Student: The target is NADH-quinone oxidoreductase subunit E: MTQPPGQPVFIRLGPPPDEPNQFVVEGAPRSYPPDVLARLEVDAKEIIGRYPDRRSALLPLLHLVQGEDSYLTPAGLRFCADQLGLTGAEVSAVASFYTMYRRRPTGEYLVGVCTNTLCAVMGGDAIFDRLKEHLGVGHDETTSDGVVTLQHIECNAACDYAPVVMVNWEFFDNQTPESARELVDSLRSDTPKAPTRGAPLCGFRQTSRILAGLPDQRPDEGQGGPGAPTLAGLQVARKNDMQAPPTPGADE

The starting minibinder is: GNFFDDFDPDDPEDRFLAEDFLDYIRIVYFGGNPEPEDFDEILYLIFKYFMMNPSDELKEFIYDYLFN

Structure prediction before any mutation:
């Protein structure tokens, strides 16, 4: 990145910096087919019903449509706006605030490397460069097999976990260029590595549905498989690993 | 940097965005109202999802919004 100091790195919910128009994503859905819309409306009703003010359900609804499409599309943004009585501009403004919302198609695993100034000097730039070279893709690009989408992310002063690689919002701490390469190779295999802390990985679209607050769609009687362990794992990880981080080592 | 780095409690847009995230955490993560002893866990969620350590000003806003 040749941007001046103080510019945000490329972690944002818009097109890559060299794309001037968010509607240039070719083939992005602008509306949903009736059967998809009906399904999303059922899910949206359940989600919205949890919030005392329905406008406060925007974040989980954005996750819902991201789980449907692998990113925020014109169709998804319109759906959220319609469900909540908001304008498209209001929805887009909120979506742009949060780094977890994608504006380009996302593969099975979103791999984020923190390259903010502090994290870069601790090894993040070396990891990102190694992964670009190894995967043959750049920022916000997806491997040809559809499995890995690589991005760099902004981390503000949270380098006590550095160098950190994130996969579908689960953290892999203490990474090196070689361990990160091994990690992404595992994502393209039948045996993805488990995060150091937190729940076993699942695909990006399923992760997005979980982040929307939806339960596993498989009923207890019909299935007790990966969905149920994923939800239980998220709650166990919260209780076991979500104590405040140890006092930041840099401060002590 | 991240918007939460420069949180301004006098800016209505900053407050609205922070409140929306906190309502999301309350409902999706806690399944109800968190208790004051959960405050450190909430700060960790902010770190996990936004890669930031909140300023003292943001911490005060978060506490007041959730518990007052």
């Amino acid at each position: 990145m040749t941007q001046p100091p103080g510019q945000p790195v490329f972690i944002r919910l818009g097109p890559p910096p060299d794309e001037p128009n968010q509607f240039v994503v070719e083939g992005a859905p602008r509306s949903y087919p009736p059967d998809v819309l009906a399904r999303l409306e059922v899910d949206a009703k359940e989600i919205i019903g949890r919030y005392p003010d329905r406008r406060s359900a925007l974040l989980p609804l954005l996750h819902l449509v991201q789980g449907e499409d692998s990113y925020l599309t014109p169709a998804g943004l319109r759906f959220c706006a319609d469900q909540l009585g908001l304008t498209g501009a209001e929805v887009s403004a909120v979506a742009s605030f949060y780094t977890m919302y994608r504006r380009r198609p996302t593969g099975e695993y979103l791999v984020g490397v923190c390259t903010n100034t502090l994290c870069a000097v601790m090894g993040g730039d070396a990891i990102f460069d190694r992964l670009k070279e190894h995967l043959g893709v750049g920022h916000d690009e997806t491997t040809s097999d559809g499995v890995v989408t690589l991005q760099h992310i902004e981390c503000n002063a949270a380098c006590d976990y550095a160098p950190v690689v994130m996969v579908n919002w689960e953290f892999f701490d203490n990474q090196t260029p070689e361990s990160a390469r091994e990690l992404v190779d595992s994502l393209r295999s039948d045996t993805p590595k488990a995060p150091t802390r937190g729940a076993p990985l699942c695909g990006f679209r399923q992760t997005s549905r979980i982040l929307a607050g939806l339960p596993d769609q498989r009923p207890d009687e019909g299935q007790g498989g990966p969905g149920a362990p994923t939800l239980a794992g998220l709650q166990v990880a919260r209780k076991n690993d979500m104590q405040a981080p140890p006092t930041p080592g840099a401060d002590e | 940097g991240n918007f939460f780095d420069d949180f301004d409690p006098d800016d209505p847009e900053d407050r609205f965005l922070a409140e929306d995230f906190l309502d999301y955490i309350r409902i999706v993560y806690f399944g109800g109202n968190p208790e004051p002893e959960d405050f450190d866990e909430i700060l960790y969620l902010i770190f996990k999802y936004f890669m930031m350590n909140p300023s003292d000003e943001l911490k005060e806003f978060i506490y007041d919004y959730l518990f007052n």

All structures and binding effects here, however plausible, are computed rather than measured.

How does the candidate with binder substitutions V28R and E41D fare?

Tutor: V28 rests against target G213, and E41 forms a salt bridge with target R238. The pair is computed to be neutral, so the starting design remains the incumbent. R28 hydrogen-bonds to the backbone of target I210 and D41 keeps the bridge, but the binder shifts, trading contacts elsewhere.

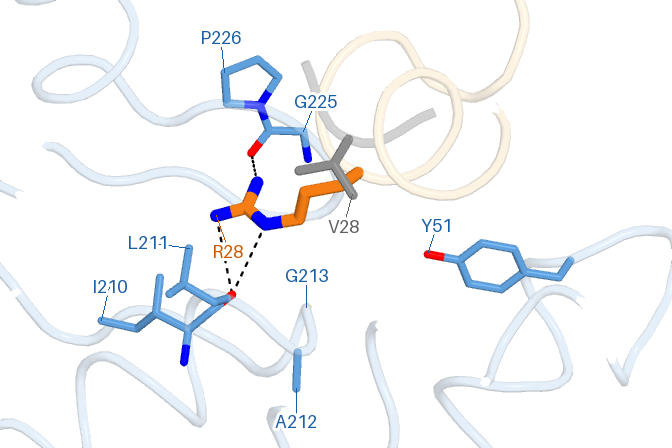
V28R is shown near target I210 and G213, with the old side chain gray, the new one orange and target residues blue. These views use one predicted model apiece and draw its polar contacts as dashes; only those that persist from model to model count as bonds in the text.

Student: What about D5S with F21W?

Tutor: Loop residue D5 hydrogen-bonds to target N156, while F21, in helix 1, touches target L59. Little change is computed, and the incumbent stays. S5 loses the bond and W21 adds target Y98, so loss and gain may cancel.

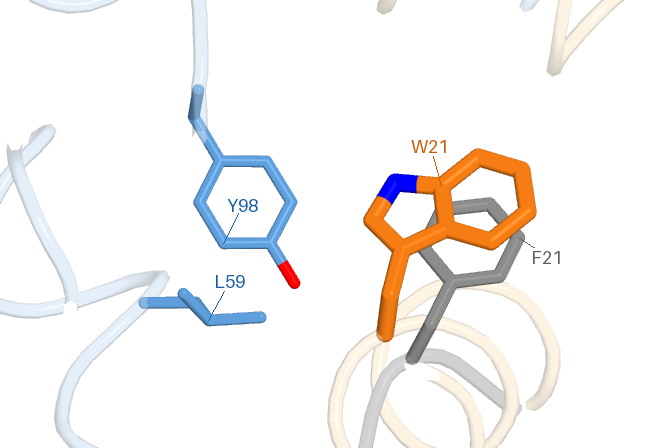
F21W is shown with target L59 and Y98.

Student: And I27N with V28Y?

Tutor: In helix 1, I27 lies against target R50 and Y51, and V28 against target G213. This candidate is computed to be unfavorable. No reliable pose emerges, so I can only suspect lost nonpolar packing or crowding.

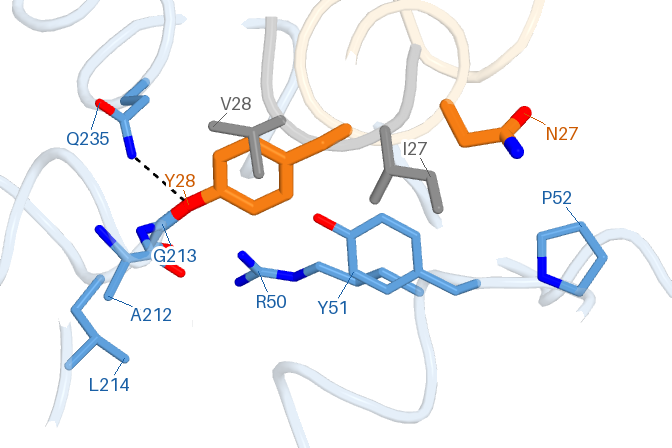
V28Y and I27N appear near target R50, Y51 and G213.

Student: What happens with Y24H and F47R?

Tutor: Y24 nestles among target L59, P60, H63 and L211, hydrogen-bonding to the L211 backbone. F47, in helix 2, meets target A158, Y161 and F171. Replacing both is computed to be unfavorable. The binder's placement becomes uncertain, and either substitution could be responsible.

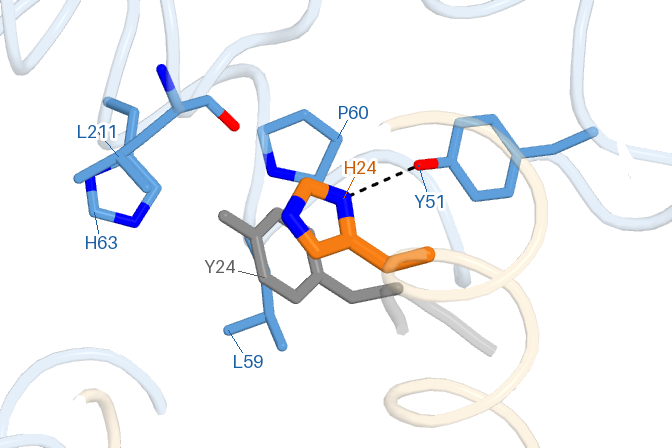
Y24H is shown among target L59, P60, H63 and L211.

Student: How about Y24I with I27T?

Tutor: These replace the tyrosine beside target L59 and the isoleucine beside target Y51. The result is computed to be strongly unfavorable, with no dependable pose. Isoleucine lacks tyrosine's ring and hydroxyl, and threonine offers less nonpolar surface, so both may contribute.

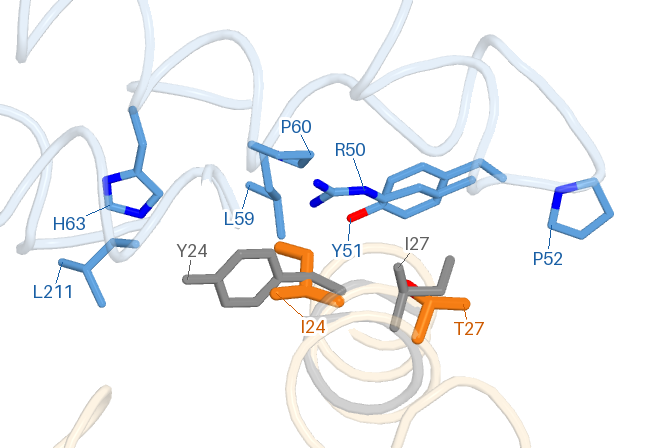
Y24I and I27T are laid onto the earlier design's pose, near target Y51, L59 and H63.

Student: And F4W with Y24T?

Tutor: Loop residue F4 has no lasting target contact, whereas Y24 both packs and hydrogen-bonds. This pair is computed to be strongly unfavorable too. The pose is unresolved, but threonine is probably too short to stand in for tyrosine.

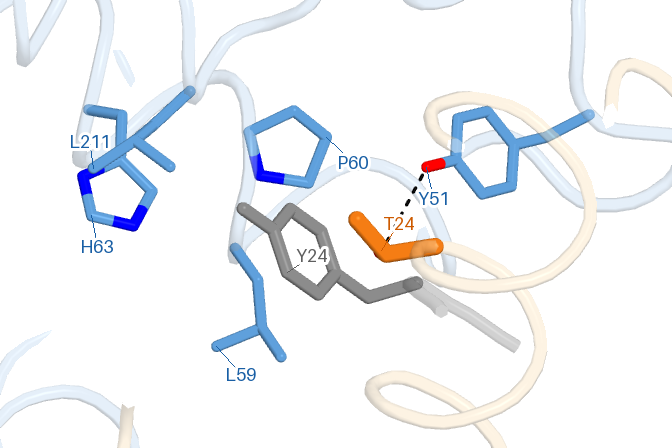
Y24T appears with target L59, P60, H63 and L211.

Student: What do Y24Q and L58F do?

Tutor: Binder L58, in helix 3, makes no steady contact, while Y24 reaches target L211. Again the effect is computed to be strongly unfavorable, without a trustworthy pose. Losing Y24 is the common thread, which suggests that a polar group cannot replace its ring.

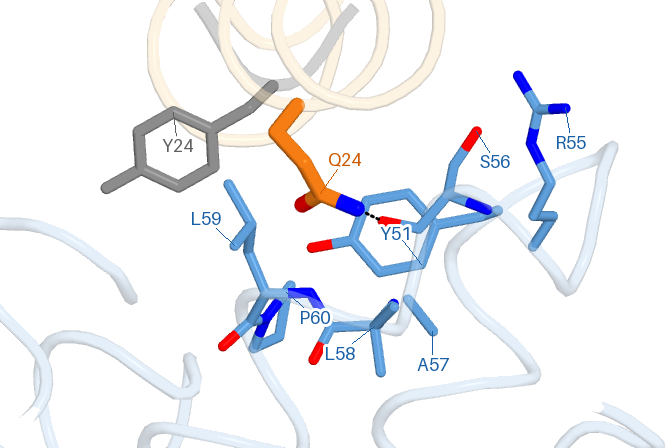
Y24Q is shown near target S56, L59 and P60.

Student: How does F3D with I27Y compare?

Tutor: Loop residue F3 leans on target F97, and I27 on target R50 and Y51. The candidate is computed to be favorable and becomes the incumbent. Y27 packs against target Y51 and P52, while D3 only grazes target F97 and N156. An aromatic ring plausibly suits that tyrosine and proline surface, though the binder also shifts and neither substitution is isolated.

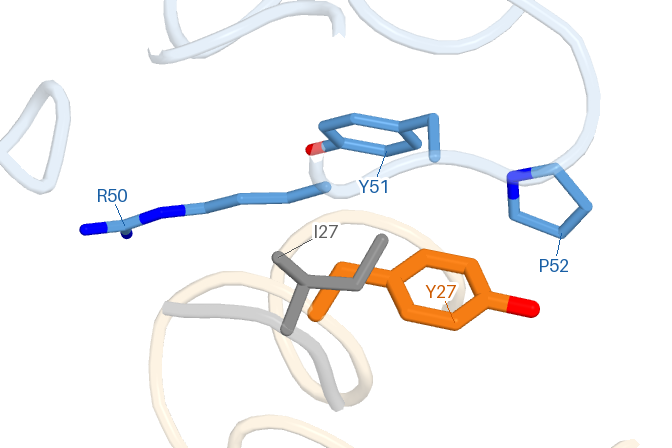
I27Y is shown beside target R50, Y51 and P52.

Student: From there, what about Y27I with F50I?

Tutor: Y27 covers target Y51 and P52, and F50, in helix 2, touches target Y98. Together the substitutions are computed to be unfavorable. I27 returns to target R50 and Y51, and I50 still reaches Y98, but the smaller side chains probably cover these surfaces less well.

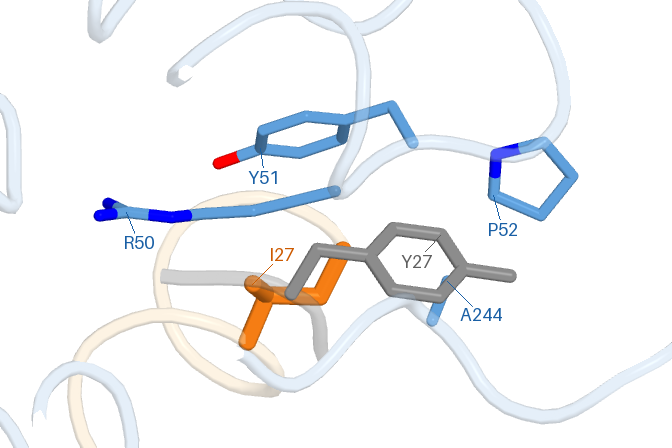
Y27I appears beside target R50, Y51 and P52.

Student: And N2Q with K48F?

Tutor: Loop residue N2 touches target F97 and T99. K48, in helix 2, lies along target W169 and F171 and forms a salt bridge with E170. This change is computed to be unfavorable. F48 keeps both aromatic neighbors and adds target G233 but cannot pair charges, while Q2 loses target T99. Either loss could matter.

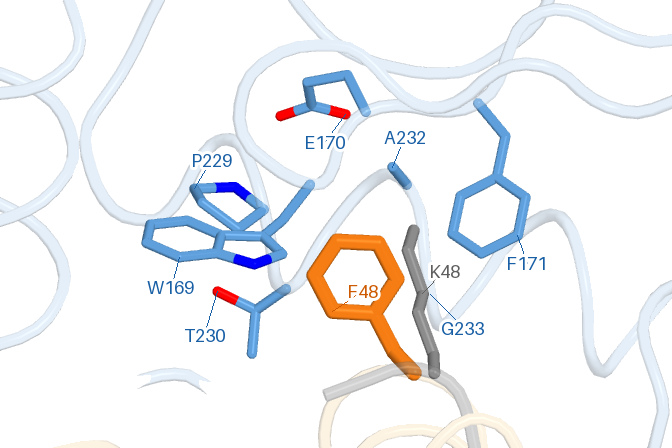
K48F is shown with target W169, E170, F171 and G233.

Student: What comes of Y24F with Y44S?

Tutor: Y24 hydrogen-bonds to the backbone of target L211, and Y44, in helix 2, to target R197. The combination is computed to be strongly unfavorable. F24 still packs in place but lacks the bonding hydroxyl, and S44 has no stable contact. The lost hydrogen bonds are a likely cause, though their shares cannot be separated.

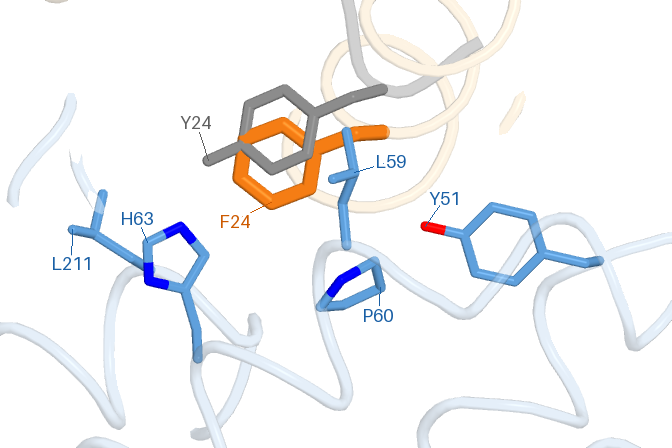
Y24F appears among target L59, P60, H63 and L211.

Student: What about F21M alone?

Tutor: In the incumbent, F21 contacts target L59 and Y98. This substitution is computed to be strongly favorable and is carried forward. M21 keeps only Y98, while binder F50 gains target L59 and binder M52 gains target Y98. Flexible methionine may let its neighbors settle in a way that rigid phenylalanine or tryptophan does not.

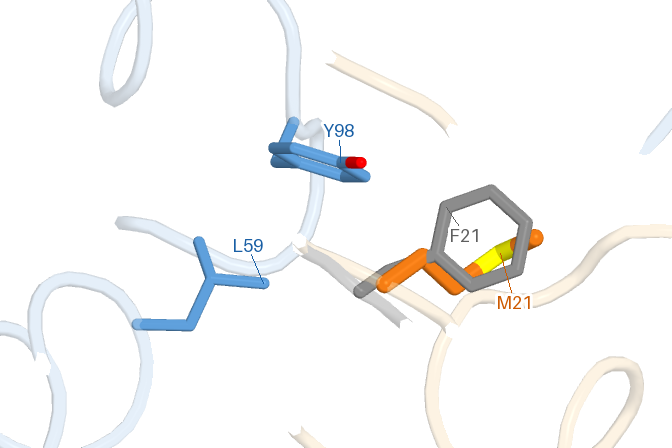
F21M is shown with target L59 and Y98.

Student: And F50V?

Tutor: F50 now spans target L59, Y98 and M100. Valine there is computed to be strongly unfavorable. It reaches only Y98, and binder V28, K48 and M52 lose contacts too. As with isoleucine, a short branched side chain seems unable to fill this hydrophobic patch.

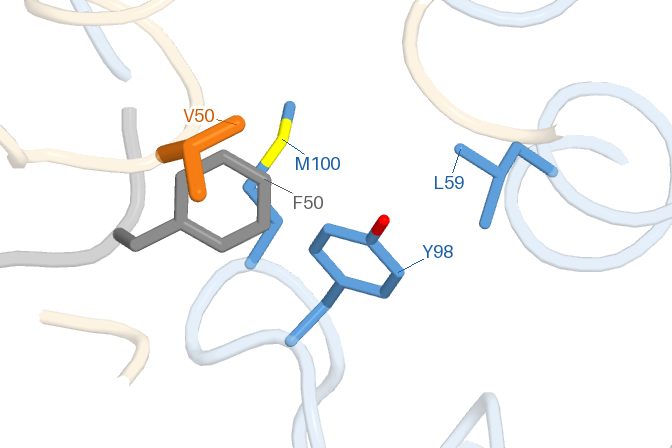
F50V appears with target L59, Y98 and M100.

Student: How do D20L and F47R fare?

Tutor: D20, in helix 1, forms a salt bridge with target R55 and touches L59, while F47 meets target A157 and F171. The pair is computed to be favorable, giving a new incumbent. In a shifted pose, L20 fits against target S56, L58, L59 and V94, and R47 against target N156 and A157. Burying leucine may outweigh the lost bridge, though the credit cannot be divided. Arginine's acceptance here also points to Y24H as the earlier problem.

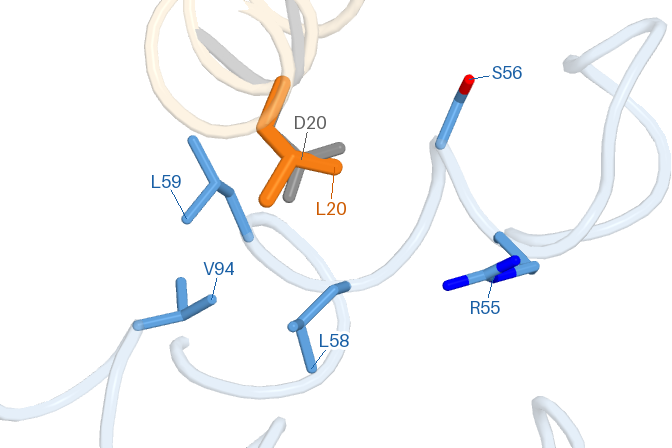
D20L is shown near target R55, L58, L59 and V94, with the old binder laid onto the new pose.

Student: What does Y63R do?

Tutor: Y63, in helix 3, has no persistent target contact. The substitution is computed to be neutral and is not kept. Arginine finds no steady partner either, which probably explains the indifference.

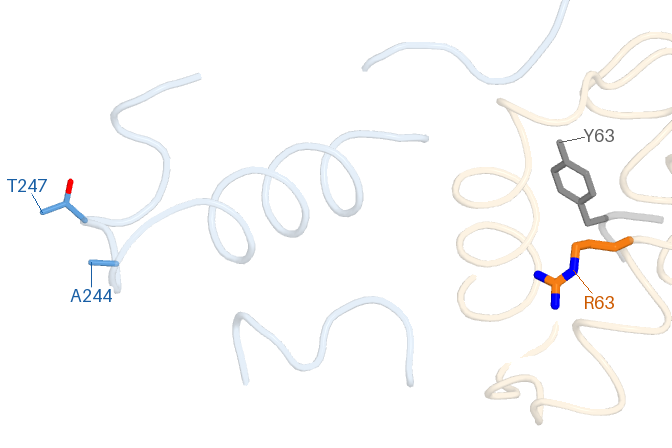
Y63R is shown with target A244 and T247.

Student: And M52I with N53M?

Tutor: In the loop after helix 2, M52 touches target F97 and Y98, and N53 touches target N156. No real difference is computed, so the incumbent stands. I52 retains Y98 and M53 retains N156, apparently preserving enough packing.

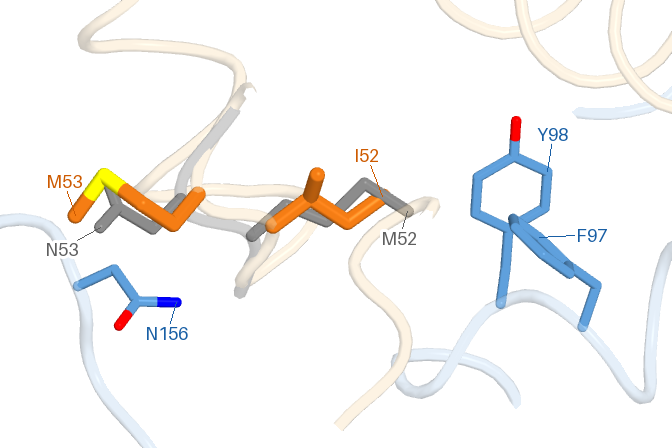
M52I and N53M appear with target F97, Y98 and N156.

Student: What about Y27F with K48T?

Tutor: Y27 sits against target Y51 and P52, and K48 now touches only target F171. This candidate is computed to be neutral and is set aside. F27 keeps both partners, suggesting the ring matters more than the hydroxyl. T48 meets target A157 and F171, and there is no longer a salt bridge to lose.

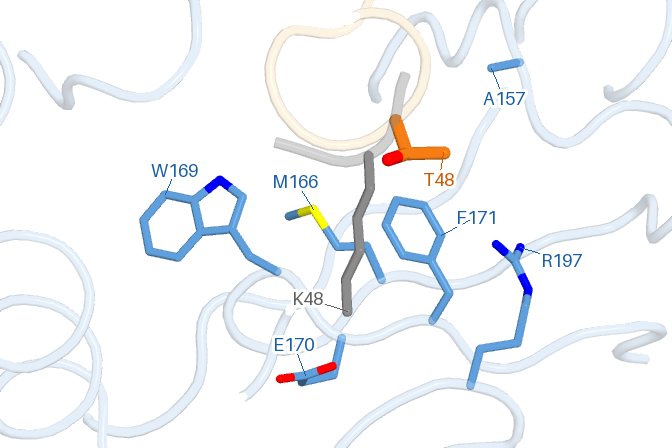
K48T is shown near target A157, E170 and F171.

Student: Which design is best overall?

Tutor: The incumbent carrying F3D, D20L, F21M, I27Y and F47R is computed to be far more favorable than the start, with a confidently modelled interface.

Its sequence is: GNDFDDFDPDDPEDRFLAELMLDYIRYVYFGGNPEPEDFDEILYLIRKYFMMNPSDELKEFIYDYLFN

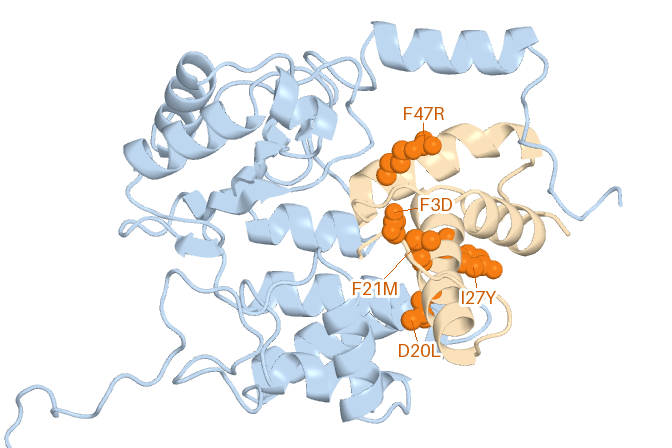
The whole final complex shows the target pale blue, the binder pale orange and the side chains that differ from the start as orange spheres.

Student: What does this target want from a binder?

Tutor: The predictions favor a largely hydrophobic face built from two helices and the following loop. On helix 1, they favor tyrosine at 24, with its ring against target L59, P60 and H63 and a hydrogen bond to the L211 backbone. They also favor leucine at 20 near target L58 and V94, flexible methionine at 21 against target Y98, and an aromatic ring at 27 over target Y51 and P52.

On helix 2, they favor phenylalanine at 50, spanning target L59, Y98 and M100. Binder Y49 packs against target W169 and L211, and binder M51 against target I153 and M166, though neither is varied. Binder positions 47, 48, 52, 53 and 63 accept some change. The evidence is cleanest at 21 and 50, where single substitutions isolate the effect.

The predictions argue against replacing Y24, putting a bulky ring at 21, or shrinking 27 or 50. They also suggest caution in removing the polar side chains at 44 and 48 when these engage target R197 and E170.